# Shaping a nanobody against nickel superoxide dismutase

The target is a bacterial nickel superoxide dismutase, an enzyme that converts superoxide to oxygen and hydrogen peroxide. The site is a largely helical surface bearing both acidic and basic side chains, flanked by loops and a strand.

Target sequence: MLHKLIDWYDKTVGVEPVSAHCDIPCKIYDPSAAQIAALSVLRFMDLIADVEKKGNLSVADQAELVRLTLQKEEHAEIAKHEIRVIWGDYIKQPHIDKYPDVHSLAHSIMMAGSACKQGLDRANGEKLLKLINEFAELFWATKDVSTFTATSPYPPNETVVYPKLN

Starting nanobody: QVQLVESGGGLVQPGRSLRLSCAASGYIFDISRSAWYRQAPGKQRELVASITVDDITNYADSVKGRFTISRDNGKNTVYLQMNSLKPEDTAVYYCNVGYTNYWGQGTQVTVSS

This is the structural model for those sequences.
């Protein structure tokens, strides 16, 4: 009985218009949003590790772990979403003809992002960032834009692919 | 600066094997997709094989089961093992690293009886 009441409430209160965004091509595509989200995942993993190092965690420490974990998972999902948008809406047959491995790359990113949601292993975040950097390089190649790598100028100070726009 | 040097091509009889190598400098394979393309006379350059950052391989249908891409990050080298070569495999083979427009000079593979 409680389940049906909750279900009714959700349907009654939470009804929203269906967006048609998937049917309208997004004209603005930039992998930087996915890259920043992947960097954020790594940053949250490092902050979680810092709290874990304290041992004997207070209630405040436990609340902080919950907040950090939710943020890690949210940013892992943002990273996946931003790649899906470019892969699903920007990548067309001429790109696929030149880079037919784009689909396996996108799928590897989805798996790495899911691993980052489900656990705390920093290696998963490092893999996610490496794969998103490769996707960024592919994206810029489709624009005939060269890229370079550098250490991001903020924590977690990881290697990132940047476009040469000048 | 990325420098790519392909080697290992040659003239061979059908059914034989060759191993191509691509030495890269100024590039970090740990964060890079690597690939082999080929271009036969009068044809467009086509992807033969690729290996992703996470070691997932992709092959053109015409070479599946015969060719194997690999890499050695310690040597900054990408390999293409080509077994059971056929006359239609005759082409200049190019190494490509990352998704860049940077290409080496290529290595000629000729399969002829």
């Amino acid at each position: 009985m409680l389940h049906k009441l909750i279900d009714w409430y959700d349907k009654t209160v939470g009804v929203e218009p269906v967006s048609a965004h998937c049917d309208i091509p997004c004209k603005i595509y930039d992998p930087s949003a996915a890259q920043i989200a992947a960097l954020s995942v790594l940053r949250f993993m490092d902050l979680i590790a810092d709290v874990e190092k304290k041992g004997n965690l207070s209630v405040a420490d436990q609340a902080e772990l919950v907040r950090l974990t939710l943020q890690k998972e949210e940013h892992a999902e943002i990273a996946k979403h931003e790649i899906r948008v470019i892969w699903g809406d920007y990548i067309k047959q001429p790109h696929i003809d030149k880079y037919p491995d784009v689909h396996s790359l996108a799928h590897s990113i989805m798996m790495a992002g899911s691993a980052c949601k489900q656990g705390l292993d920093r290696a998963n975040g490092e893999k996610l960032l490496k794969l998103i950097n490769e996707f960024a390089e592919l994206f810029w190649a489709t624009k005939d834009v060269s890229t370079f790598t550098a250490t991001s100028p903020y924590p977690p100070n990881e290697t990132v692919v940047y476009p040469k726009l000048n | 600066q990325v420098q790519l040097v392909e080697s290992g091509g040659g003239l061979v009889q059908p059914g034989r094997s060759l191993r191509l190598s691509c030495a890269a400098s100024g590039y970090i394979f740990d964060i890079s997709r690597s690939a082999w393309y080929r271009q036969a006379p009068g044809k467009q350059r086509e992807l033969v094989a690729s290996i992703t950052v996470d070691d997932i391989t992709n092959y053109a249908d015409s070479v599946k089961g015969r060719f194997t891409i690999s890499r050695d990050n310690g040597k900054n080298t990408v390999y293409l093992q080509m077994n059971s070569l056929k006359p239609e495999d005759t082409a200049v083979y190019y190494c490509n690293v990352g998704y860049t427009n940077y290409w080496g000079q290529g290595t000629q593979v000729t399969v002829s009886s």

Numbering runs sequentially along each chain, without an antibody scheme. All structures and binding outcomes here are computed predictions, not measurements. Each design makes one or more swaps in the template, the best nanobody so far.

## Design 1: R33L/V53H/N101L

The binder's Arg33 (CDR1) forms a salt bridge with target Asp101, and its Val53 (CDR2) rests on target Lys130 and Glu134. Its Asn101 (CDR3) only grazes the surface.

In the model, these swaps appear to impair binding severely. No reliable pose emerges. Leucine cannot form the salt bridge, which may matter, but any of the swaps could be responsible.

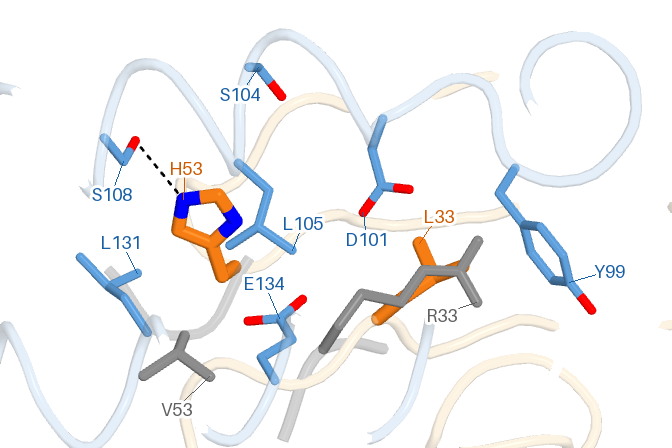
R33L and V53H with target Asp101, Leu131 and Glu134, showing old side chains in gray, new ones in orange and target residues in blue. Throughout, dashed lines are the polar contacts of just the one model drawn; only those that persist from model to model count as bonds in the text.

## Design 2: I31L

The binder's Ile31 (CDR1) lies against target Lys130.

I31L is a predicted loss for binding. Leu31 merely brushes target Thr159, although binder Arg33 gains contact with target Glu134. The two side chains are isomers, so shape probably matters more here than hydrophobicity.

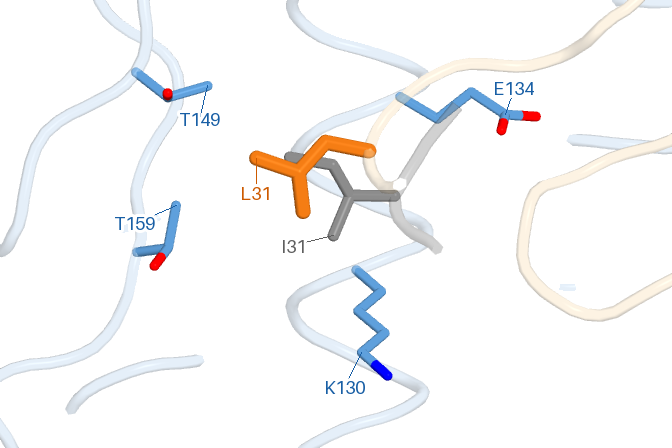
I31L with target Lys130, Glu134, Thr149 and Thr159.

## Design 3: N58Y

The binder's Asn58 (CDR2) touches target Asp101 and hydrogen-bonds to target Ser104.

With N58Y, predicted binding improves over the template. Tyr58 gives up the hydrogen bond but covers target Pro100 as well as Asp101. Aromatic rings pack well on proline, which may explain the gain. Nearby, binder Asp54 acquires a salt bridge to target Lys127. This design becomes the template.

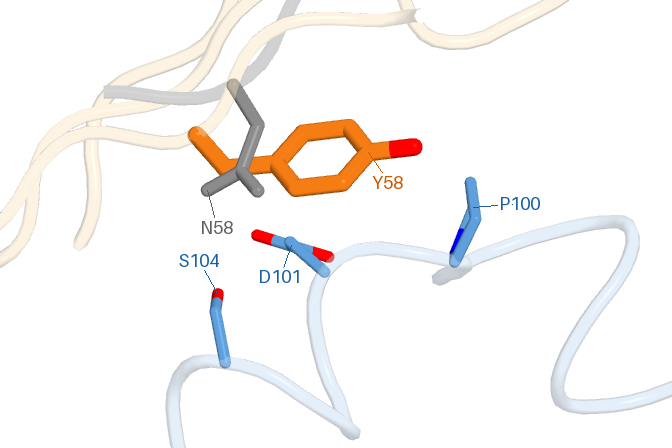
N58Y with target Pro100, Asp101 and Ser104.

## Design 4: S32M/Y99H/N101S

The binder's Tyr99 (CDR3) nestles against target Tyr99, Glu137 and Leu138. Its Ser32 (CDR1) and Asn101 make only glancing contact.

These swaps appear to weaken modeled binding greatly. Binder His99 keeps the same neighbors, and both it and Ser101 hydrogen-bond to target Glu137, while Met32 finds no lasting partner. The contacts do not explain so large a loss.

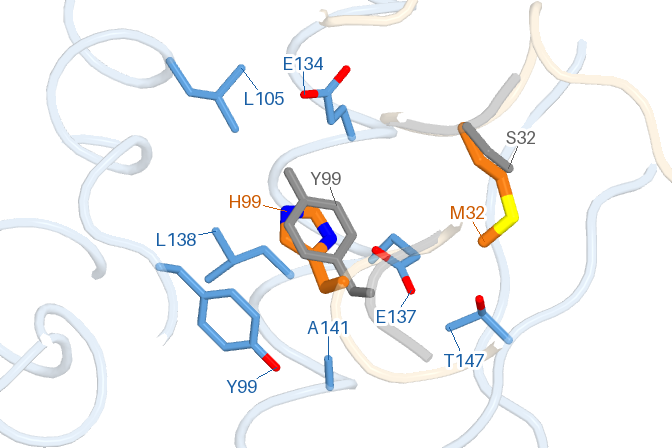
Y99H and S32M with target Tyr99, Glu137 and Leu138.

## Design 5: I31T/R33Y/Y99K

In this template, binder Ile31 rests on target Thr149 and binder Arg33 pairs with target Asp101. Binder Tyr99 sits beside target Leu138.

The combination is a heavy loss for predicted binding, with no dependable pose. Removing a salt bridge and placing a charge among partly hydrophobic neighbors are both plausible causes.

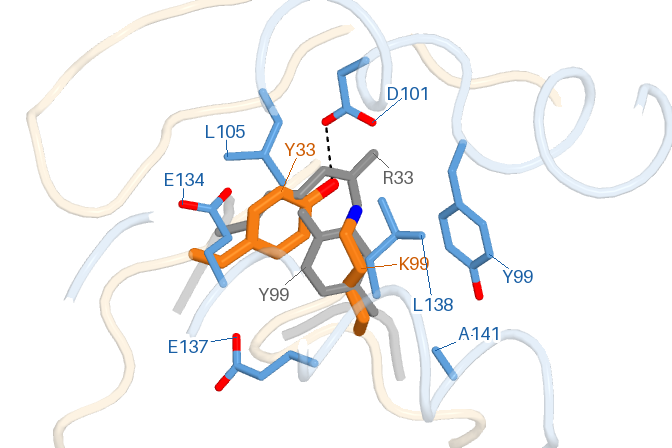
Y99K and R33Y with target Tyr99, Asp101, Glu134 and Leu138.

## Design 6: I31A/Y58F/Y99L

Binder Ile31 touches target Thr149, and binder Tyr58 covers target Pro100 and Asp101. Binder Tyr99 meets target Tyr99, Glu137 and Leu138.

Predicted binding deteriorates sharply versus the template. Phe58 preserves the ring's contacts, but Ala31 leaves target Thr149 and Leu99 loses target Glu137. Reduced packing by these smaller side chains may be the cost.

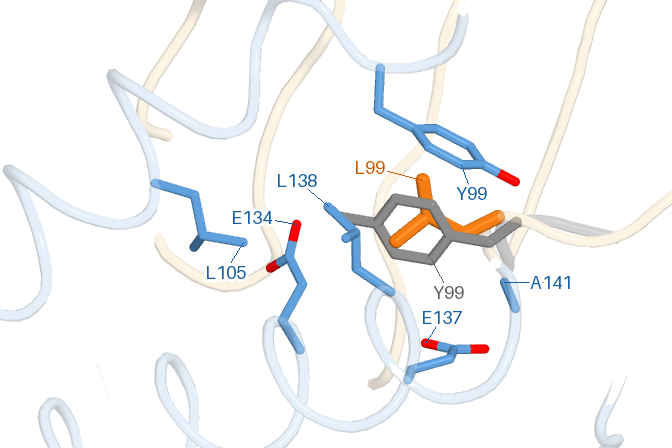
Y99L with target Tyr99, Glu137 and Leu138.

## Design 7: S32Y/S50R/Y99D

The binder's Ser50 (CDR2) hydrogen-bonds to target Asp101. Its Ser32 skims target Glu134 and Glu137, and its Tyr99 packs beside target Leu138.

These swaps appear to impair computed binding severely, and the pose shifts. Binder Tyr32 reaches target Thr147 and Thr149, while Asp99 loses target Leu138. Binder Arg50 pairs with target Asp101, and Arg33 switches to target Glu137. Framework Tyr37 loses its hydrogen bond to the backbone of target Lys98. The new contacts seem a poor exchange for the original arrangement.

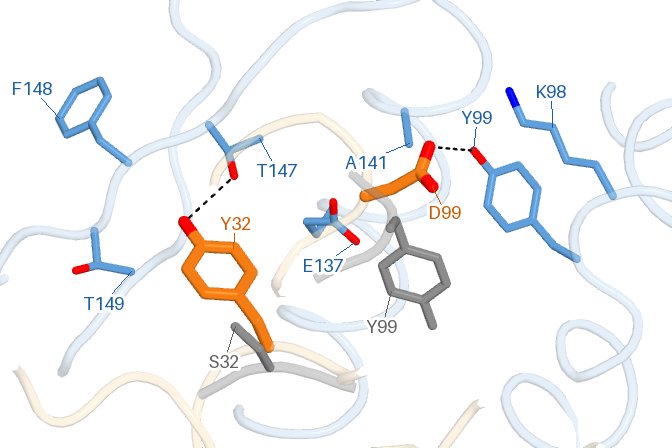
Y99D and S32Y with target Tyr99, Glu137, Ala141, Thr147 and Thr149.

## Design 8: S32K/R33K/V53Y

Binder Ser32 grazes target Glu137, and binder Arg33 pairs with target Asp101. Binder Val53 makes a backbone hydrogen bond with target Glu134.

The set is a large predicted loss for binding. Binder Lys32 and Lys33 form salt bridges with target Glu137 and Asp101, respectively, and Tyr53 spreads over target Lys127, Lys130 and Leu131. However, binder Tyr37 loses its hydrogen bond, and binder Thr52 and Ile56 lose packing. Added bulk may unseat the nanobody.

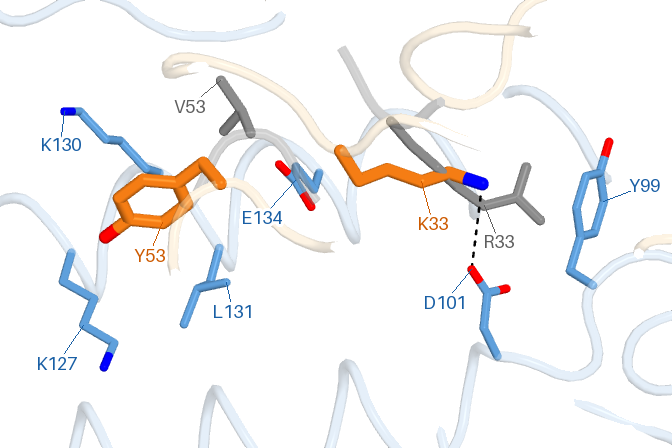
V53Y and R33K with target Asp101, Lys127, Lys130, Leu131 and Glu134.

## Design 9: T52N/T100N/N101T

The binder's Thr52 (CDR2) leans on target Glu134. In its CDR3, Thr100 has no stable contact and Asn101 brushes target Lys98.

Modeled binding improves over the template. Binder Asn52 keeps its packing and adds a hydrogen bond to target Glu134, a natural pairing of amide and carboxylate. Binder Asn100 reaches target Ala141, while Thr101 has no steady partner. Either asparagine could account for the gain, and all three swaps enter the template.

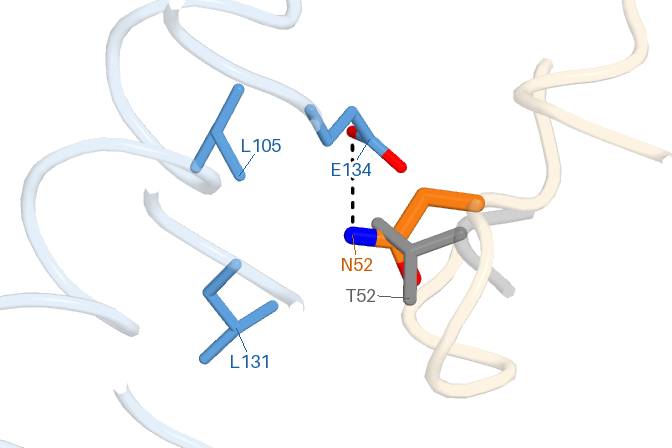
T52N with target Leu105, Leu131 and Glu134.

## Design 10: I28D/D30S/G98K

The binder's Ile28 and Asp30 (CDR1) make no lasting target contact, and its Gly98 (CDR3) only skirts target Glu137.

These swaps appear to improve predicted binding. Binder Lys98 lies along target Glu137 and Thr147 and hydrogen-bonds to the Thr147 backbone. Its long, positive side chain suits this acidic edge and is the likeliest contributor, though Asp28 and Ser30, still out of contact, could act indirectly. All three are carried forward.

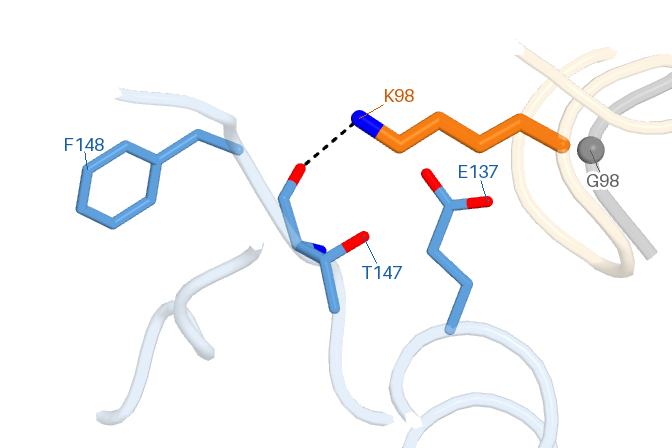
G98K with target Glu137, Thr147 and Phe148.

## Design 11: S32E/S50R/I56D

Binder Ser50 hydrogen-bonds to target Asp101. Binder Ser32 lightly touches target Glu137, and Ile56 (CDR2) skims target Ser104 and Ser108.

The combination is a major loss for predicted binding. Binder Glu32 brings negative charge close to target Glu137, and Asp56 makes little contact. Arg50 forms a salt bridge with target Asp101, but binder Tyr37 and Asn52 lose their hydrogen bonds. Repulsion and crowding may both contribute.

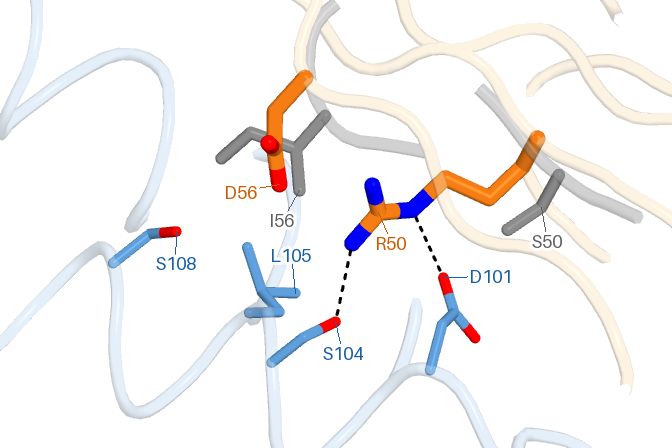
S50R and I56D with target Asp101, Ser104 and Ser108.

## Design 12: R33H/V53T/Y58D

Binder Arg33 pairs with target Asp101, Val53 rests on target Lys130 and Glu134, and Tyr58 covers target Pro100 and Asp101.

Computed binding falls far below the template's. Binder Thr53 adds a hydrogen bond to target Glu134, but His33 lacks the salt bridge and Asp58 scarcely reaches the surface. Binder Tyr37 and Ser50 also lose their hydrogen bonds. Stripping the partners from target Asp101 probably outweighs the added bond.

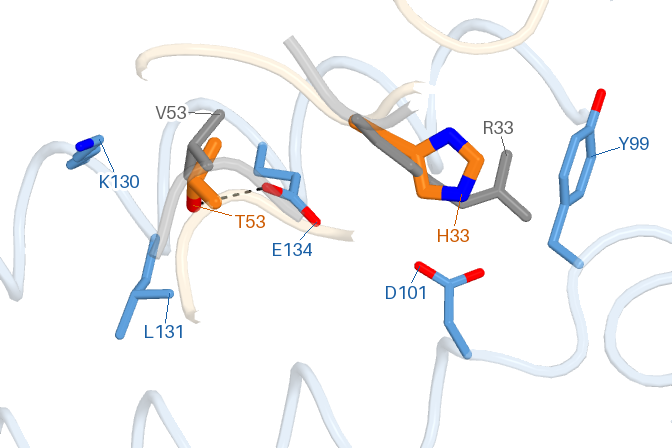
V53T and R33H with target Asp101, Lys130 and Glu134.

## Design 13: D54L/Y58N/N100R

The binder's Asp54 (CDR2) forms salt bridges with target Lys127 and Lys130, and its Tyr58 covers target Pro100 and Asp101. Its Asn100 packs on target Ala141 and hydrogen-bonds to that residue's backbone.

These swaps appear to have little effect on predicted binding. Binder Leu54 trades the salt bridges for packing on target Lys127 and Leu131, Asn58 regains target Ser104, and Arg100 pairs with target Asp144. Gains and losses may cancel. The template is unchanged.

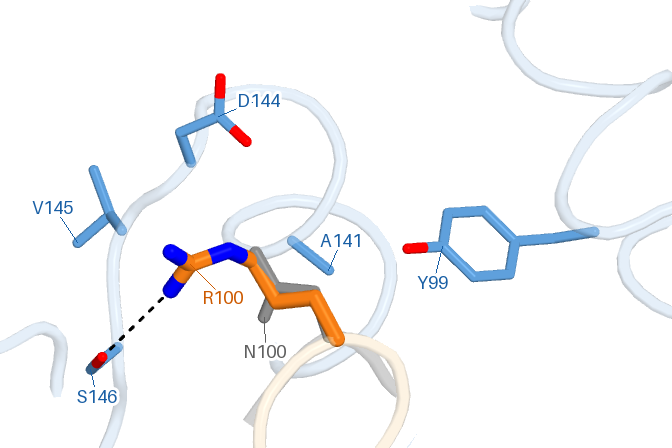
N100R with target Ala141 and Asp144.

## Design 14: S32T/Y58H/K98S

Binder Ser32 grazes target Glu137, Tyr58 covers target Pro100 and Asp101, and binder Lys98 lies along target Glu137 and Thr147.

The set is a large loss for modeled binding. Binder Thr32 and Ser98 both hydrogen-bond to target Glu137, Ser98 also bonds to target Thr147, and His58 keeps the ring's contacts. Yet the lysine's packing disappears, as do the hydrogen bonds of binder Tyr37 and Asn52. Short polar groups may not make up for these.

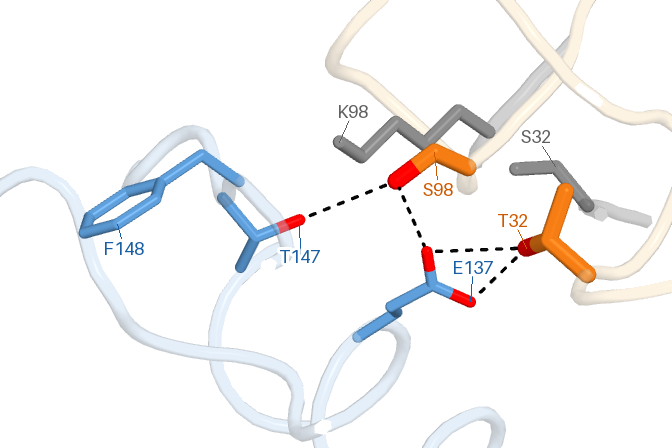
K98S and S32T with target Glu137, Thr147 and Phe148.

## Design 15: S32N/S50F/N100D

Binder Ser32 brushes target Glu137. Binder Ser50 hydrogen-bonds to target Asp101, and binder Asn100 to the backbone of target Ala141.

Predicted binding deteriorates steeply, and no trustworthy pose is found. Phenylalanine cannot supply the serine's hydrogen bond, and binder Asp100 might be repelled by target Asp144, but neither explanation is tested alone.

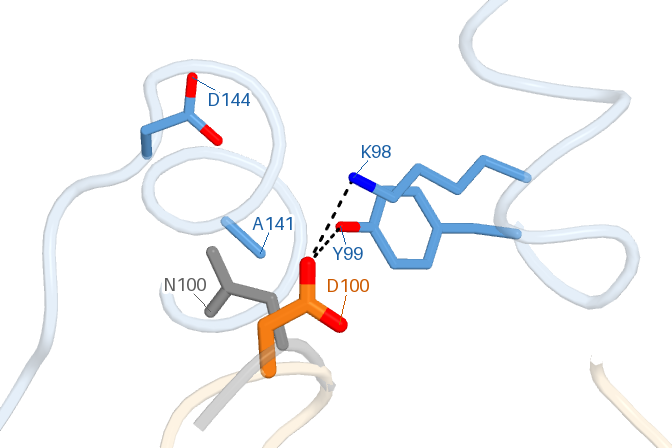
N100D with target Tyr99, Ala141 and Asp144.

## Design 16: Y58N/K98Y/N100Y

Binder Tyr58 rests on target Pro100 and Asp101, binder Lys98 on target Glu137 and Thr147, and binder Asn100 on target Ala141.

These swaps appear to impair modeled binding greatly, leaving the pose unresolved. Since Y58N is tolerated alongside other swaps in design 13, suspicion falls on the two new CDR3 rings, which may not fit.

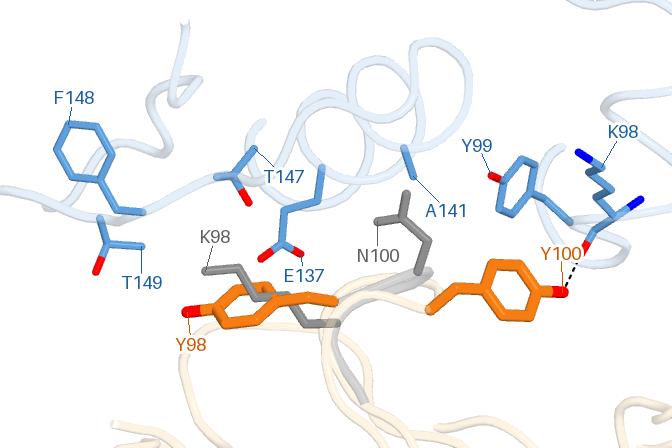
K98Y and N100Y with target Glu137, Ala141 and Thr147.

## Design 17: Y58R

The ring of binder Tyr58 spans target Pro100 and Asp101.

Y58R is a large predicted loss for binding. Arg58 touches target Asp101 without forming a salt bridge and leaves Pro100. Binder Tyr37 and Asn52 lose their hydrogen bonds, and framework Leu47 loses contact with target Asp101. The ring probably helps seat the surrounding interface in a way that a flexible, charged chain does not.

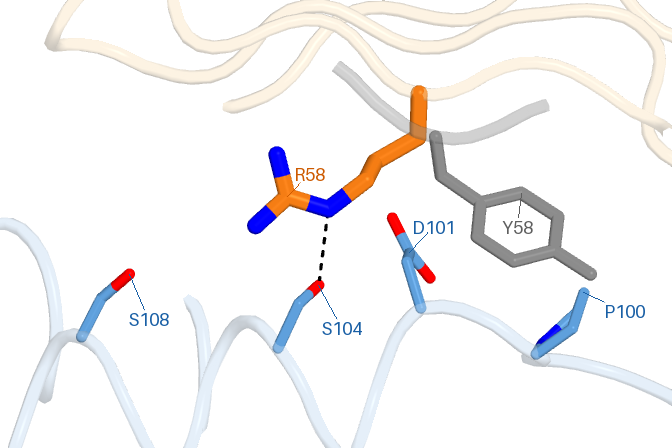
Y58R with target Pro100, Asp101, Ser104 and Ser108.

## The resulting nanobody

Design 10 is the best overall, combining I28D/D30S/T52N/N58Y/G98K/T100N/N101T. Its interface is modeled with confidence, and its predicted binding is far better than the starting nanobody's.

Final sequence: QVQLVESGGGLVQPGRSLRLSCAASGYDFSISRSAWYRQAPGKQRELVASINVDDITYYADSVKGRFTISRDNGKNTVYLQMNSLKPEDTAVYYCNVKYNTYWGQGTQVTVSS

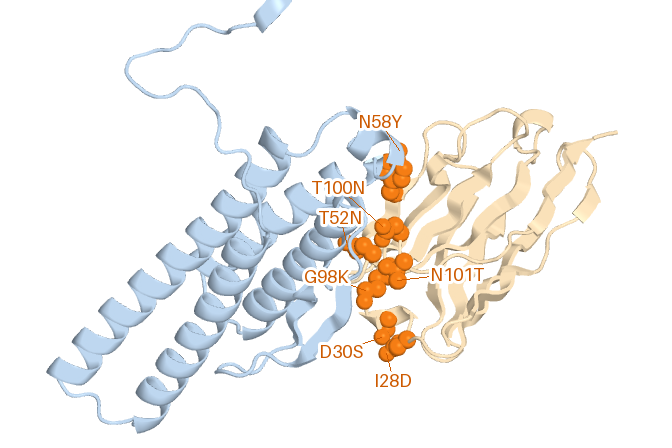
The final complex, with the target in pale blue, the binder in pale orange and side chains that differ from the start as orange spheres.

## What this target wants

Around target Pro100 and Asp101, the predictions favor a binder with arginine at 33, a small hydrogen-bonding serine at 50 and an aromatic ring at 58. Tyrosine there is the only gain traced to a single swap. Framework Leu47 adds packing, and Tyr37 bonds to the backbone of target Lys98, a link missing from many poor designs.

Along the helix bearing target Glu134, the models favor an amide at binder position 52, compact Val53, and Asp54 facing the target's lysines, although leucine at 54 is tolerated in one combination. In CDR3, they favor a long, positive Lys98 against target Glu137 and Thr147, aromatic Tyr99 against target Tyr99 and Leu138, and Asn100 at target Ala141.

The predictions discourage leucine at binder position 31, arginine at 58, bulk at 50 and acidic groups facing the target's carboxylates. Every design replacing binder Ser32, Arg33, Ser50, Val53 or Tyr99 fares much worse, though always with accompanying swaps that obscure the cause. Overall, the models favor adding contacts at the edges while preserving the central ones, and a new salt bridge alone does not assure a gain.